# Fitting a minibinder to a phage tail protein

The starting design is a minibinder of 76 residues, with strands, loops and a helical region. The prediction cannot settle how it sits on its target, a phage tail protein, so at first its contacts are unknown.

Target sequence: MASLKDLIRKAQDIRHQDDVEIPEWVPGARFRVTGLPSGDWEAYQNSLTKMTRKDSADSIEMSVKSRKAEIVAKALRDQETGELVFPDLREGIAILSKRSAGIVGGLFDLCRHLSDDNKDFTVRVQEAEAGFGDGQS

Starting design: MSELIEVADYTLKDGTKVKLYAKAYRDEKGKYWIESVYAEKNGKLKKLGDNPVRQPTDDLEEQFFILFPDFLEALQ

This is the structural model for those sequences.
């Protein structure tokens, strides 16, 4: 009989968005953006906390851009093949760090949305009571 | 062909009421694609920015708040 632990291990709870277009990069290309597991977001949050404690404002800004690029590199896939656009993470971060902050930031925000939709049961209940609708933050 | 579409009424933290708009087109499947976003404050329409990462949606209001929270914060 499967345990709750085993059922959780097999769960498919990561969402994605297809039909993502980035005309300034590759006109006509179709991308997939996926959410990321909680471990990746904990690592991201921990890296921000570490920077705030030790770094200057200018150093923090540069480090945040690199950390957003890391999240995007893990989330961005070719829709047709399902494969990561940047299978080598270090290379992906280097490439994305040279791209528009607006584009990388937009992809990061989409990834966060696909990842964070279930942050806090209390917040979701309050949003549902105020105006019921799936996907309201 | 793109049109300017009213998305939502929105109230800033100071109580100021604005109207949010998206310049968007509909594809063959009836889905919306946002090209750029705007706010109307005191009868004046101001462009908030272009949408560099586009995807189809049935719900312009939902997509506006997912993708453009930084524009809304800057509007405060």
């Amino acid at each position: 009989m499967a345990s709750l632990k085993d059922l959780i291990r097999k769960a498919q709870d990561i969402r994605h968005q297809d039909d993502v277009e980035i005309p300034e990069w590759v006109p006509g290309a179709r991308f997939r953006v996926t959410g990321l597991p909680s471990g990746d977001w904990e690592a991201y949050q921990n890296s921000l906390t570490k920077m705030t404690r030790k770094d200057s404002a200018d150093s923090i800004e540069m480090s945040v851009k690199s950390r957003k690029a890391e999240i995007v590199a893990k989330a961005l896939r070719d829709q047709e093949t399902g494969e990561l656009v940047f299978p080598d993470l270090r290379e992906g971060i280097a490439i994305l760090s040279k791209r528009s902050a607006g584009i990388v930031g937009g992809l990061f925000d989409l990834c966060r949305h696909l990842s964070d939709d279930n942050k806090d049961f209390t917040v979701r209940v309050q949003e549902a009571e105020a105006g019921f609708g799936d996907g309201q933050s | 062909m793109s049109e300017l579409i009213e998305v939502a009424d929105y109230t800033l933290k100071d109580g100021t009421k604005v109207k949010l708009y998206a310049k968007a087109y509909r594809d063959e499947k009836g889905k919306y694609w946002i090209e750029s976003v705007y706010a109307e404050k005191n009868g004046k329409l101001k462009k908030l920015g272009d949408n560099p990462v586009r995807q189809p949606t049935d719900d312009l209001e939902e997509q506006f708040f997912i993708l453009f929270p930084d524009f809304l914060e800057a509007l405060q």

The structures and effects described here are all computed, and none has been checked by experiment. Every substitution is in the binder. Each variant is made from, and compared with, the best design so far, called the working design.

## The binder's loop and helix

Q: What does alanine in place of Pro56, a loop residue with no known partner, do?

A: It is predicted to weaken binding. The binder remains unplaced, so contacts offer no explanation.

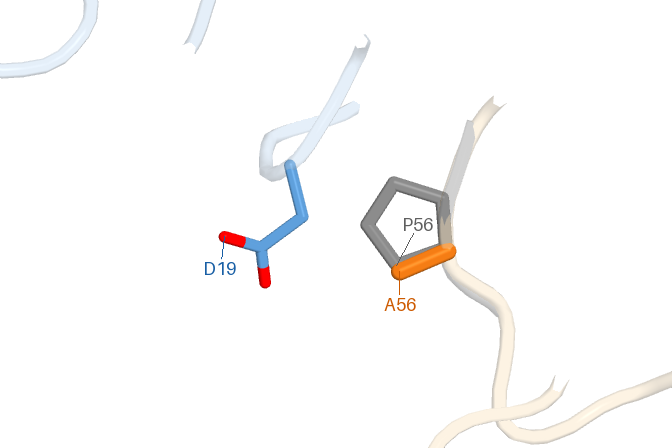
Alanine in place of Pro56 near target Asp19, with the old side chain gray, the new one orange and target residues blue. Throughout, dashed lines are the polar contacts of just the one model drawn; the discussion ignores those that don't recur across predictions.

Q: What about arginine in place of Pro52 with serine in place of Arg54, both in the loop and without known contacts?

A: Predicted binding weakens. The position on the target is still uncertain, and the two effects cannot be separated.

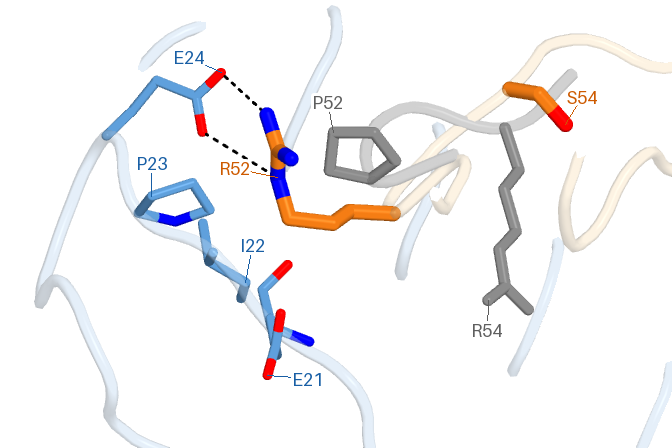
Arginine in place of Pro52 and serine in place of Arg54, with target Glu21, Ile22, Pro23 and Glu24.

Q: Leu67, in the helix, also has no known partner. How does tryptophan in its place fare alongside methionine in place of Arg54?

A: The pair is expected to weaken binding. Again, no reliable arrangement emerges to show why.

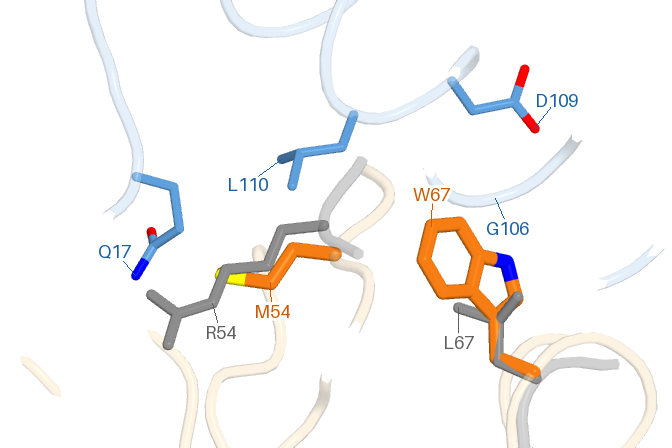
Methionine in place of Arg54 and tryptophan in place of Leu67, with target Gln17, Gly106, Asp109 and Leu110.

Q: What follows from valine in place of Ile66, another helix residue whose contacts are unknown?

A: This is predicted to strengthen binding, and the variant becomes the working design. The binder now takes a definite position, with Val66 against His113 of a target helix. Valine is one carbon smaller than isoleucine, which may let the helices sit together more comfortably.

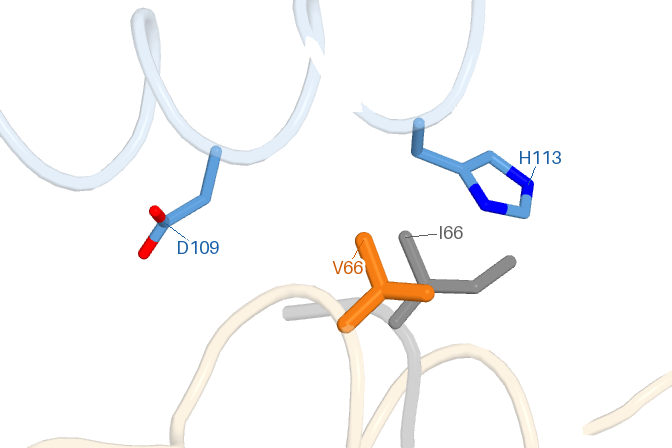
Valine in place of Ile66, with target Asp109 and His113.

## Along the target's loop and helices

Q: The backbone of Arg54 forms a hydrogen bond with the backbone of target Glu21. What happens with valine in place of Arg54?

A: Modelled binding weakens sharply, and the placement becomes uncertain. Valine can make the same backbone bond, so that contact does not explain the loss. Arginine's positive charge may suit this acidic target loop, an advantage that serine and methionine would also lack.

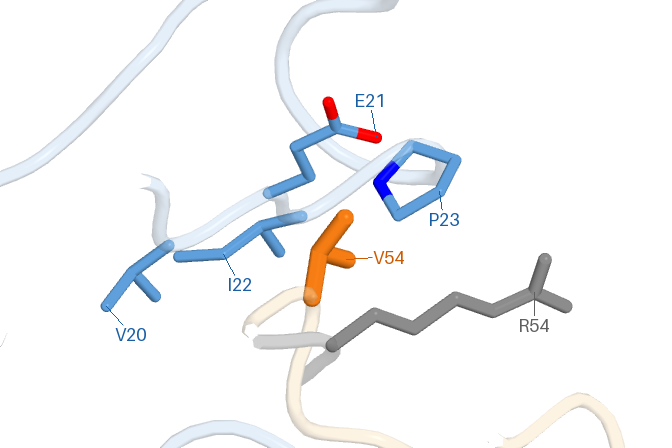
Valine in place of Arg54, with target Val20, Glu21, Ile22 and Pro23.

Q: Pro52 rests against target Ile103. What does glycine in place of Pro52 do?

A: The prediction is much weaker binding, with no settled position. Proline's ring probably supplies both a nonpolar surface and a stiff backbone, and glycine offers neither.

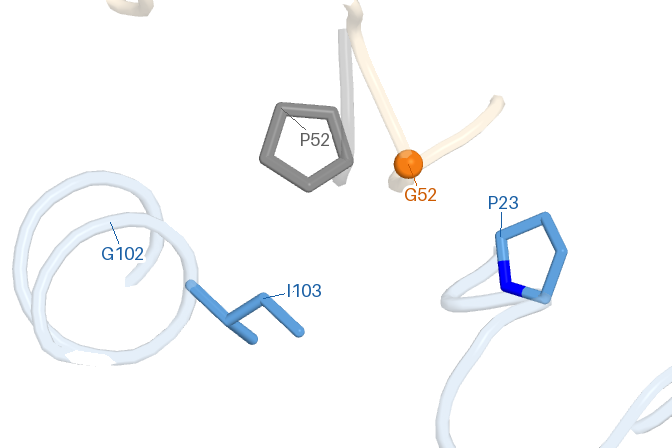
Glycine in place of Pro52, with target Pro23, Gly102 and Ile103.

Q: Gln55 lies against target Gln17 and Val20, and Glu62 against target His113. How do serine in place of Gln55 and arginine in place of Glu62 fare?

A: Together they weaken predicted binding and leave the placement in doubt. Serine may be too short to cover Val20, though arginine could contribute to the loss.

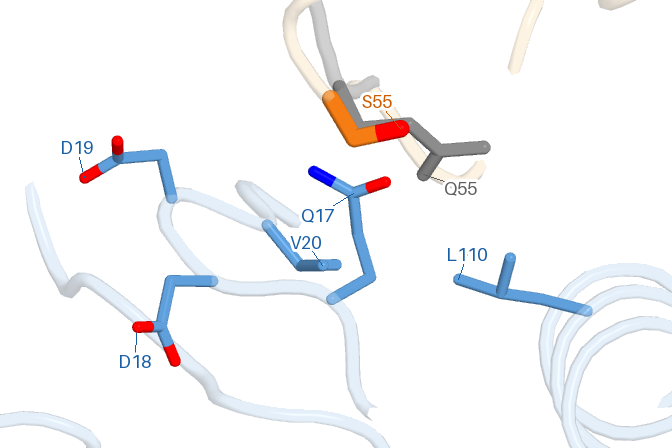
Serine in place of Gln55, with target Gln17, Asp18, Asp19, Val20 and Leu110.

Q: Leu67 only grazes target Gly106, Asp109 and Leu110. What is the effect of alanine in place of Leu67?

A: Binding is predicted to weaken greatly, and the binder loses its defined position. Even a lightly touching leucine may fill space between the helices that alanine leaves empty.

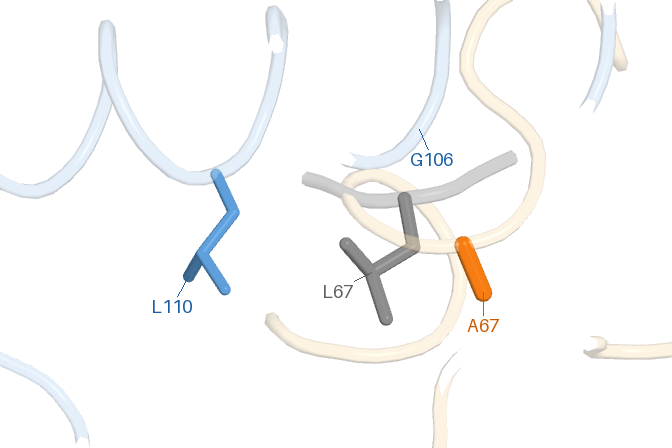
Alanine in place of Leu67, with target Gly106 and Leu110.

Q: Pro52 meets target Ile103, and Pro56 meets target Asp19. What comes of aspartate in place of Pro52 with asparagine in place of Pro56?

A: A large drop in predicted binding follows, with no dependable placement. Removing both rings probably loosens the loop, and a charge is a poor partner for isoleucine. Neither substitution can be blamed alone.

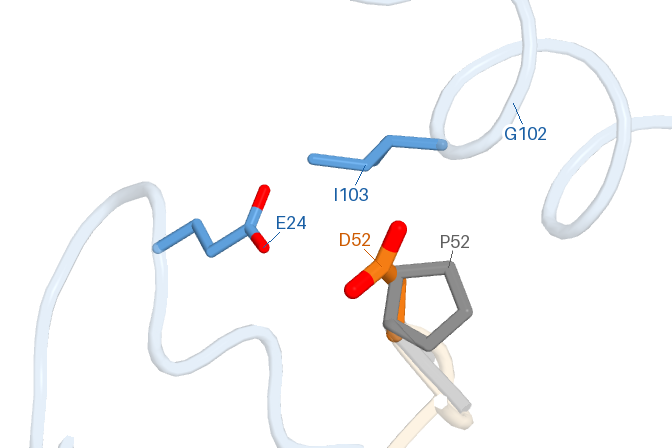
Aspartate in place of Pro52, with target Glu24, Gly102 and Ile103.

Q: What about aspartate in place of Gln55, the residue against target Gln17 and Val20?

A: It is predicted to weaken binding severely, and the arrangement becomes unclear. Aspartate likely covers Val20 poorly, and it brings a negative charge near the target's Asp18, Asp19 and Glu21.

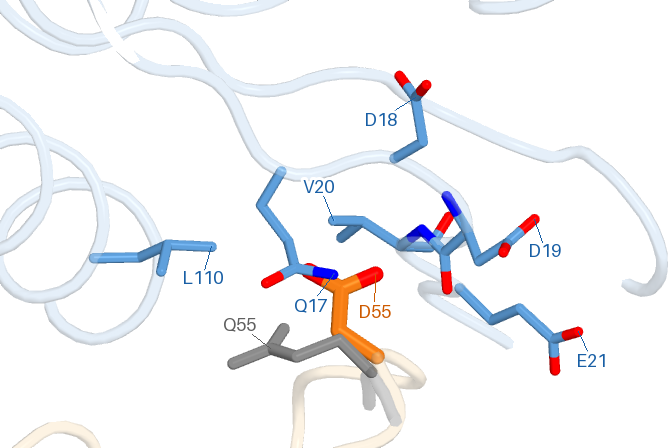
Aspartate in place of Gln55, with target Gln17, Asp18, Asp19, Val20, Glu21 and Leu110.

Q: How does asparagine in place of Gln55 fare with aspartate in place of Glu62, shortening the partners of target Gln17, Val20 and His113?

A: Computed binding is far weaker, and the binder cannot be placed reliably. Each side chain keeps its chemistry but loses a carbon, suggesting that reach matters at one or both sites.

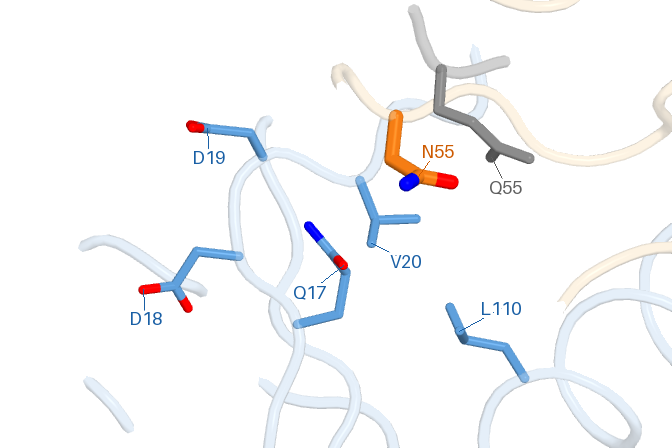
Asparagine in place of Gln55, with target Gln17, Asp18, Asp19, Val20 and Leu110.

Q: What does phenylalanine in place of Gln55 do at that contact with target Gln17 and Val20?

A: It greatly strengthens predicted binding and is carried into the working design. The binder shifts, and Phe55 keeps both partners while gaining target Leu110. Its large nonpolar ring appears to bridge Val20 in the target's loop and Leu110 in its helix, burying surface that shorter polar side chains cannot.

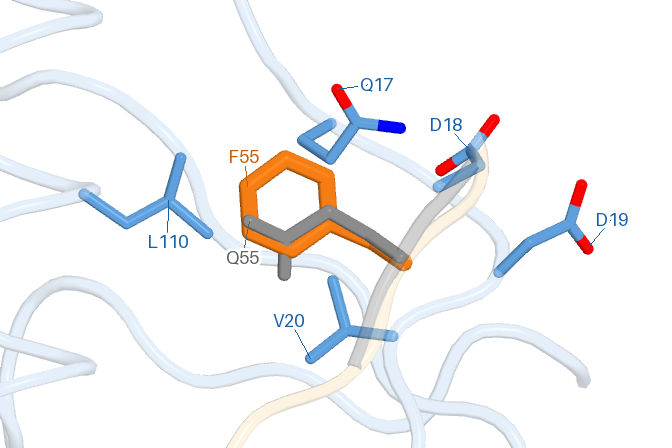
Phenylalanine in place of Gln55, with target Gln17, Asp18, Asp19, Val20 and Leu110.

## The binder's strands and neighboring loop

Q: Asp9, in the first strand, has no consistent contact with the target. What happens with asparagine in place of Asp9?

A: Binding is expected to weaken. The binder shifts, but Asn9 finds no lasting partner either, so direct contacts do not account for the result.

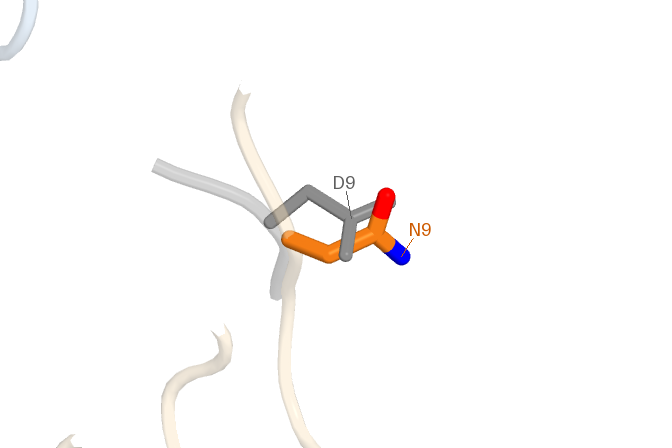
Asparagine in place of Asp9, with no target residue close enough to be drawn.

Q: Trp33, in the third strand, leans on target Glu21, while Phe55 touches target Gln17, Val20 and Leu110. What do asparagine in place of Trp33 and histidine in place of Phe55 do?

A: The combination is predicted to weaken binding markedly. The binder moves, Asn33 has no steady hold on the target, and His55 keeps the same partners as phenylalanine. The cost may come from losing tryptophan's broad surface, from putting a more polar ring against valine and leucine, or from both.

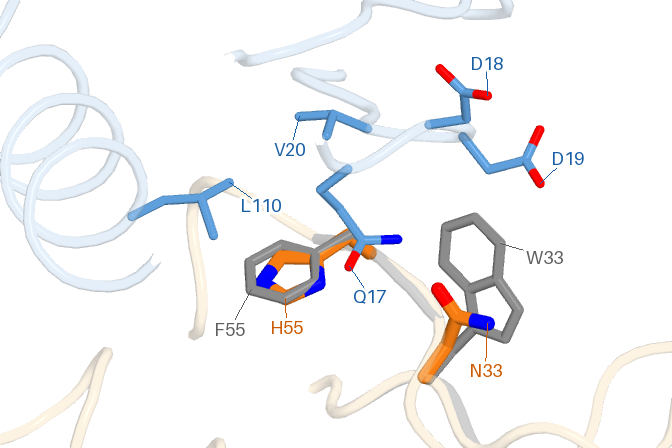
Histidine in place of Phe55 and asparagine in place of Trp33, with target Gln17, Asp18, Asp19, Val20 and Leu110.

## Helix against helix

Q: Glu61 has no regular target partner, and Leu67 now just brushes target Gly106 and Asp109. How do lysine in place of Glu61 and methionine in place of Leu67 fare?

A: Predicted binding becomes much stronger, and both substitutions join the working design. The binder shifts and Met67 settles against target Gly106 and Leu110, while Lys61 makes no lasting contact. Flexible methionine may fit the space that glycine leaves on the target helix. Lysine could also help through its charge, so the credit belongs to the pair.

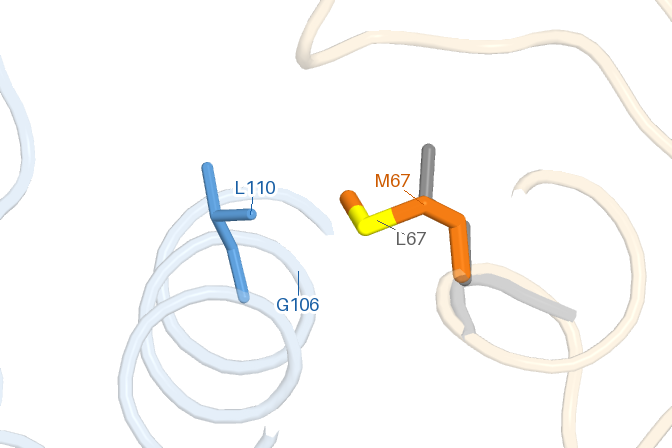
Methionine in place of Leu67, with target Gly106 and Leu110.

Q: With Met67 against target Gly106 and Leu110, what is the effect of phenylalanine in its place?

A: This weakens modelled binding. Phe67 touches target Asp109, Leu110 and His113 but leaves Gly106. A rigid ring may be too bulky for the spot methionine occupies, which would also fit the earlier tryptophan variant.

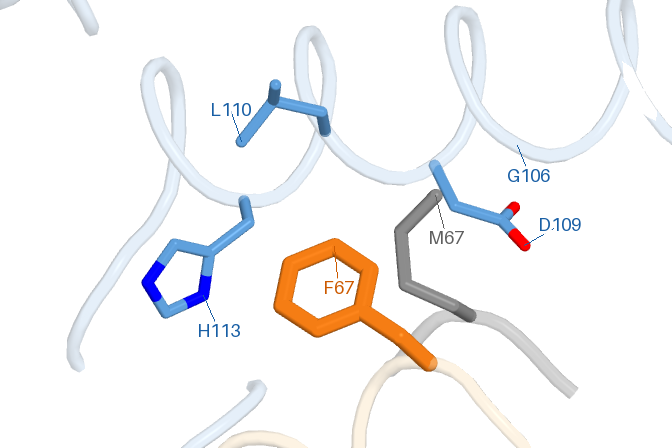
Phenylalanine in place of Met67, with target Gly106, Asp109, Leu110 and His113.

Q: Glu62 lies against target His113. What does glycine in place of Glu62 do?

A: Predicted binding stays about the same, and the working design keeps Glu62. Gly62 has no steady target contact, so the glutamate's touch seems to add little. This hints that position 55 drove the earlier losses when both sites changed, although those variants came from a different working design.

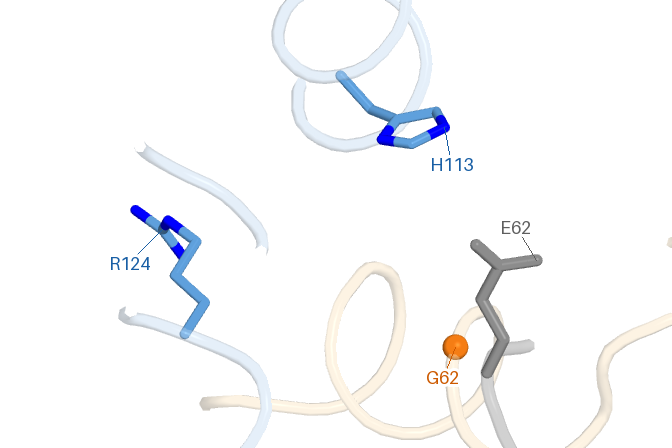
Glycine in place of Glu62, with target His113 and Arg124.

## The interface as a whole

The best design overall differs from the start by Phe55, Lys61, Val66 and Met67. It is predicted to bind far more strongly, with a confidently modelled interface.

Final design: MSELIEVADYTLKDGTKVKLYAKAYRDEKGKYWIESVYAEKNGKLKKLGDNPVRFPTDDLKEQFFVMFPDFLEALQ

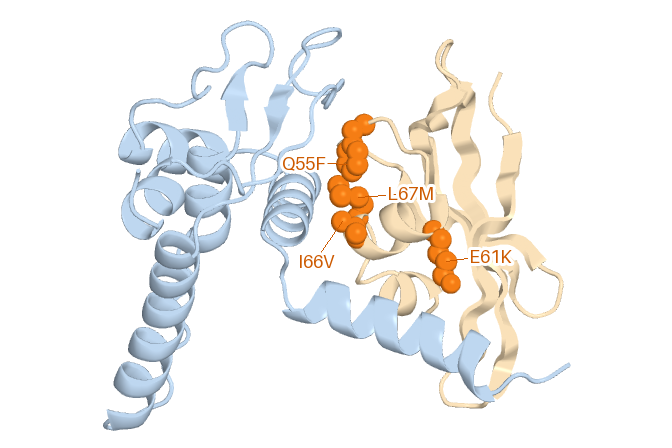
The whole final complex, with the target pale blue, the binder pale orange and the side chains that differ from the start as orange spheres.

The predictions favor a binder that follows the target's acidic loop while covering the nonpolar helical surface beside it. Position 55 does best with a large nonpolar ring spanning target Val20 and Leu110. Position 67 seems to suit a flexible nonpolar side chain against target Gly106 and Leu110, as in the methionine that arrives with Lys61. At position 66, compact valine is preferred to isoleucine against target His113.

In the binder's loop, the predictions favor keeping Pro52 against target Ile103, Pro56 against target Asp19, and Arg54 with its backbone bond to target Glu21. Val53 covers target Ile103, Gly106 and Leu107 but is never varied, and Trp33, against target Glu21, is changed only in a pair. Position 62 tolerates glycine, whereas Asp9 is worth keeping despite its lack of steady contact.

The choices to avoid, according to the predictions, are short polar or acidic side chains at 55, a very small side chain or a bulky ring at 67, and replacement of the loop's prolines or arginine.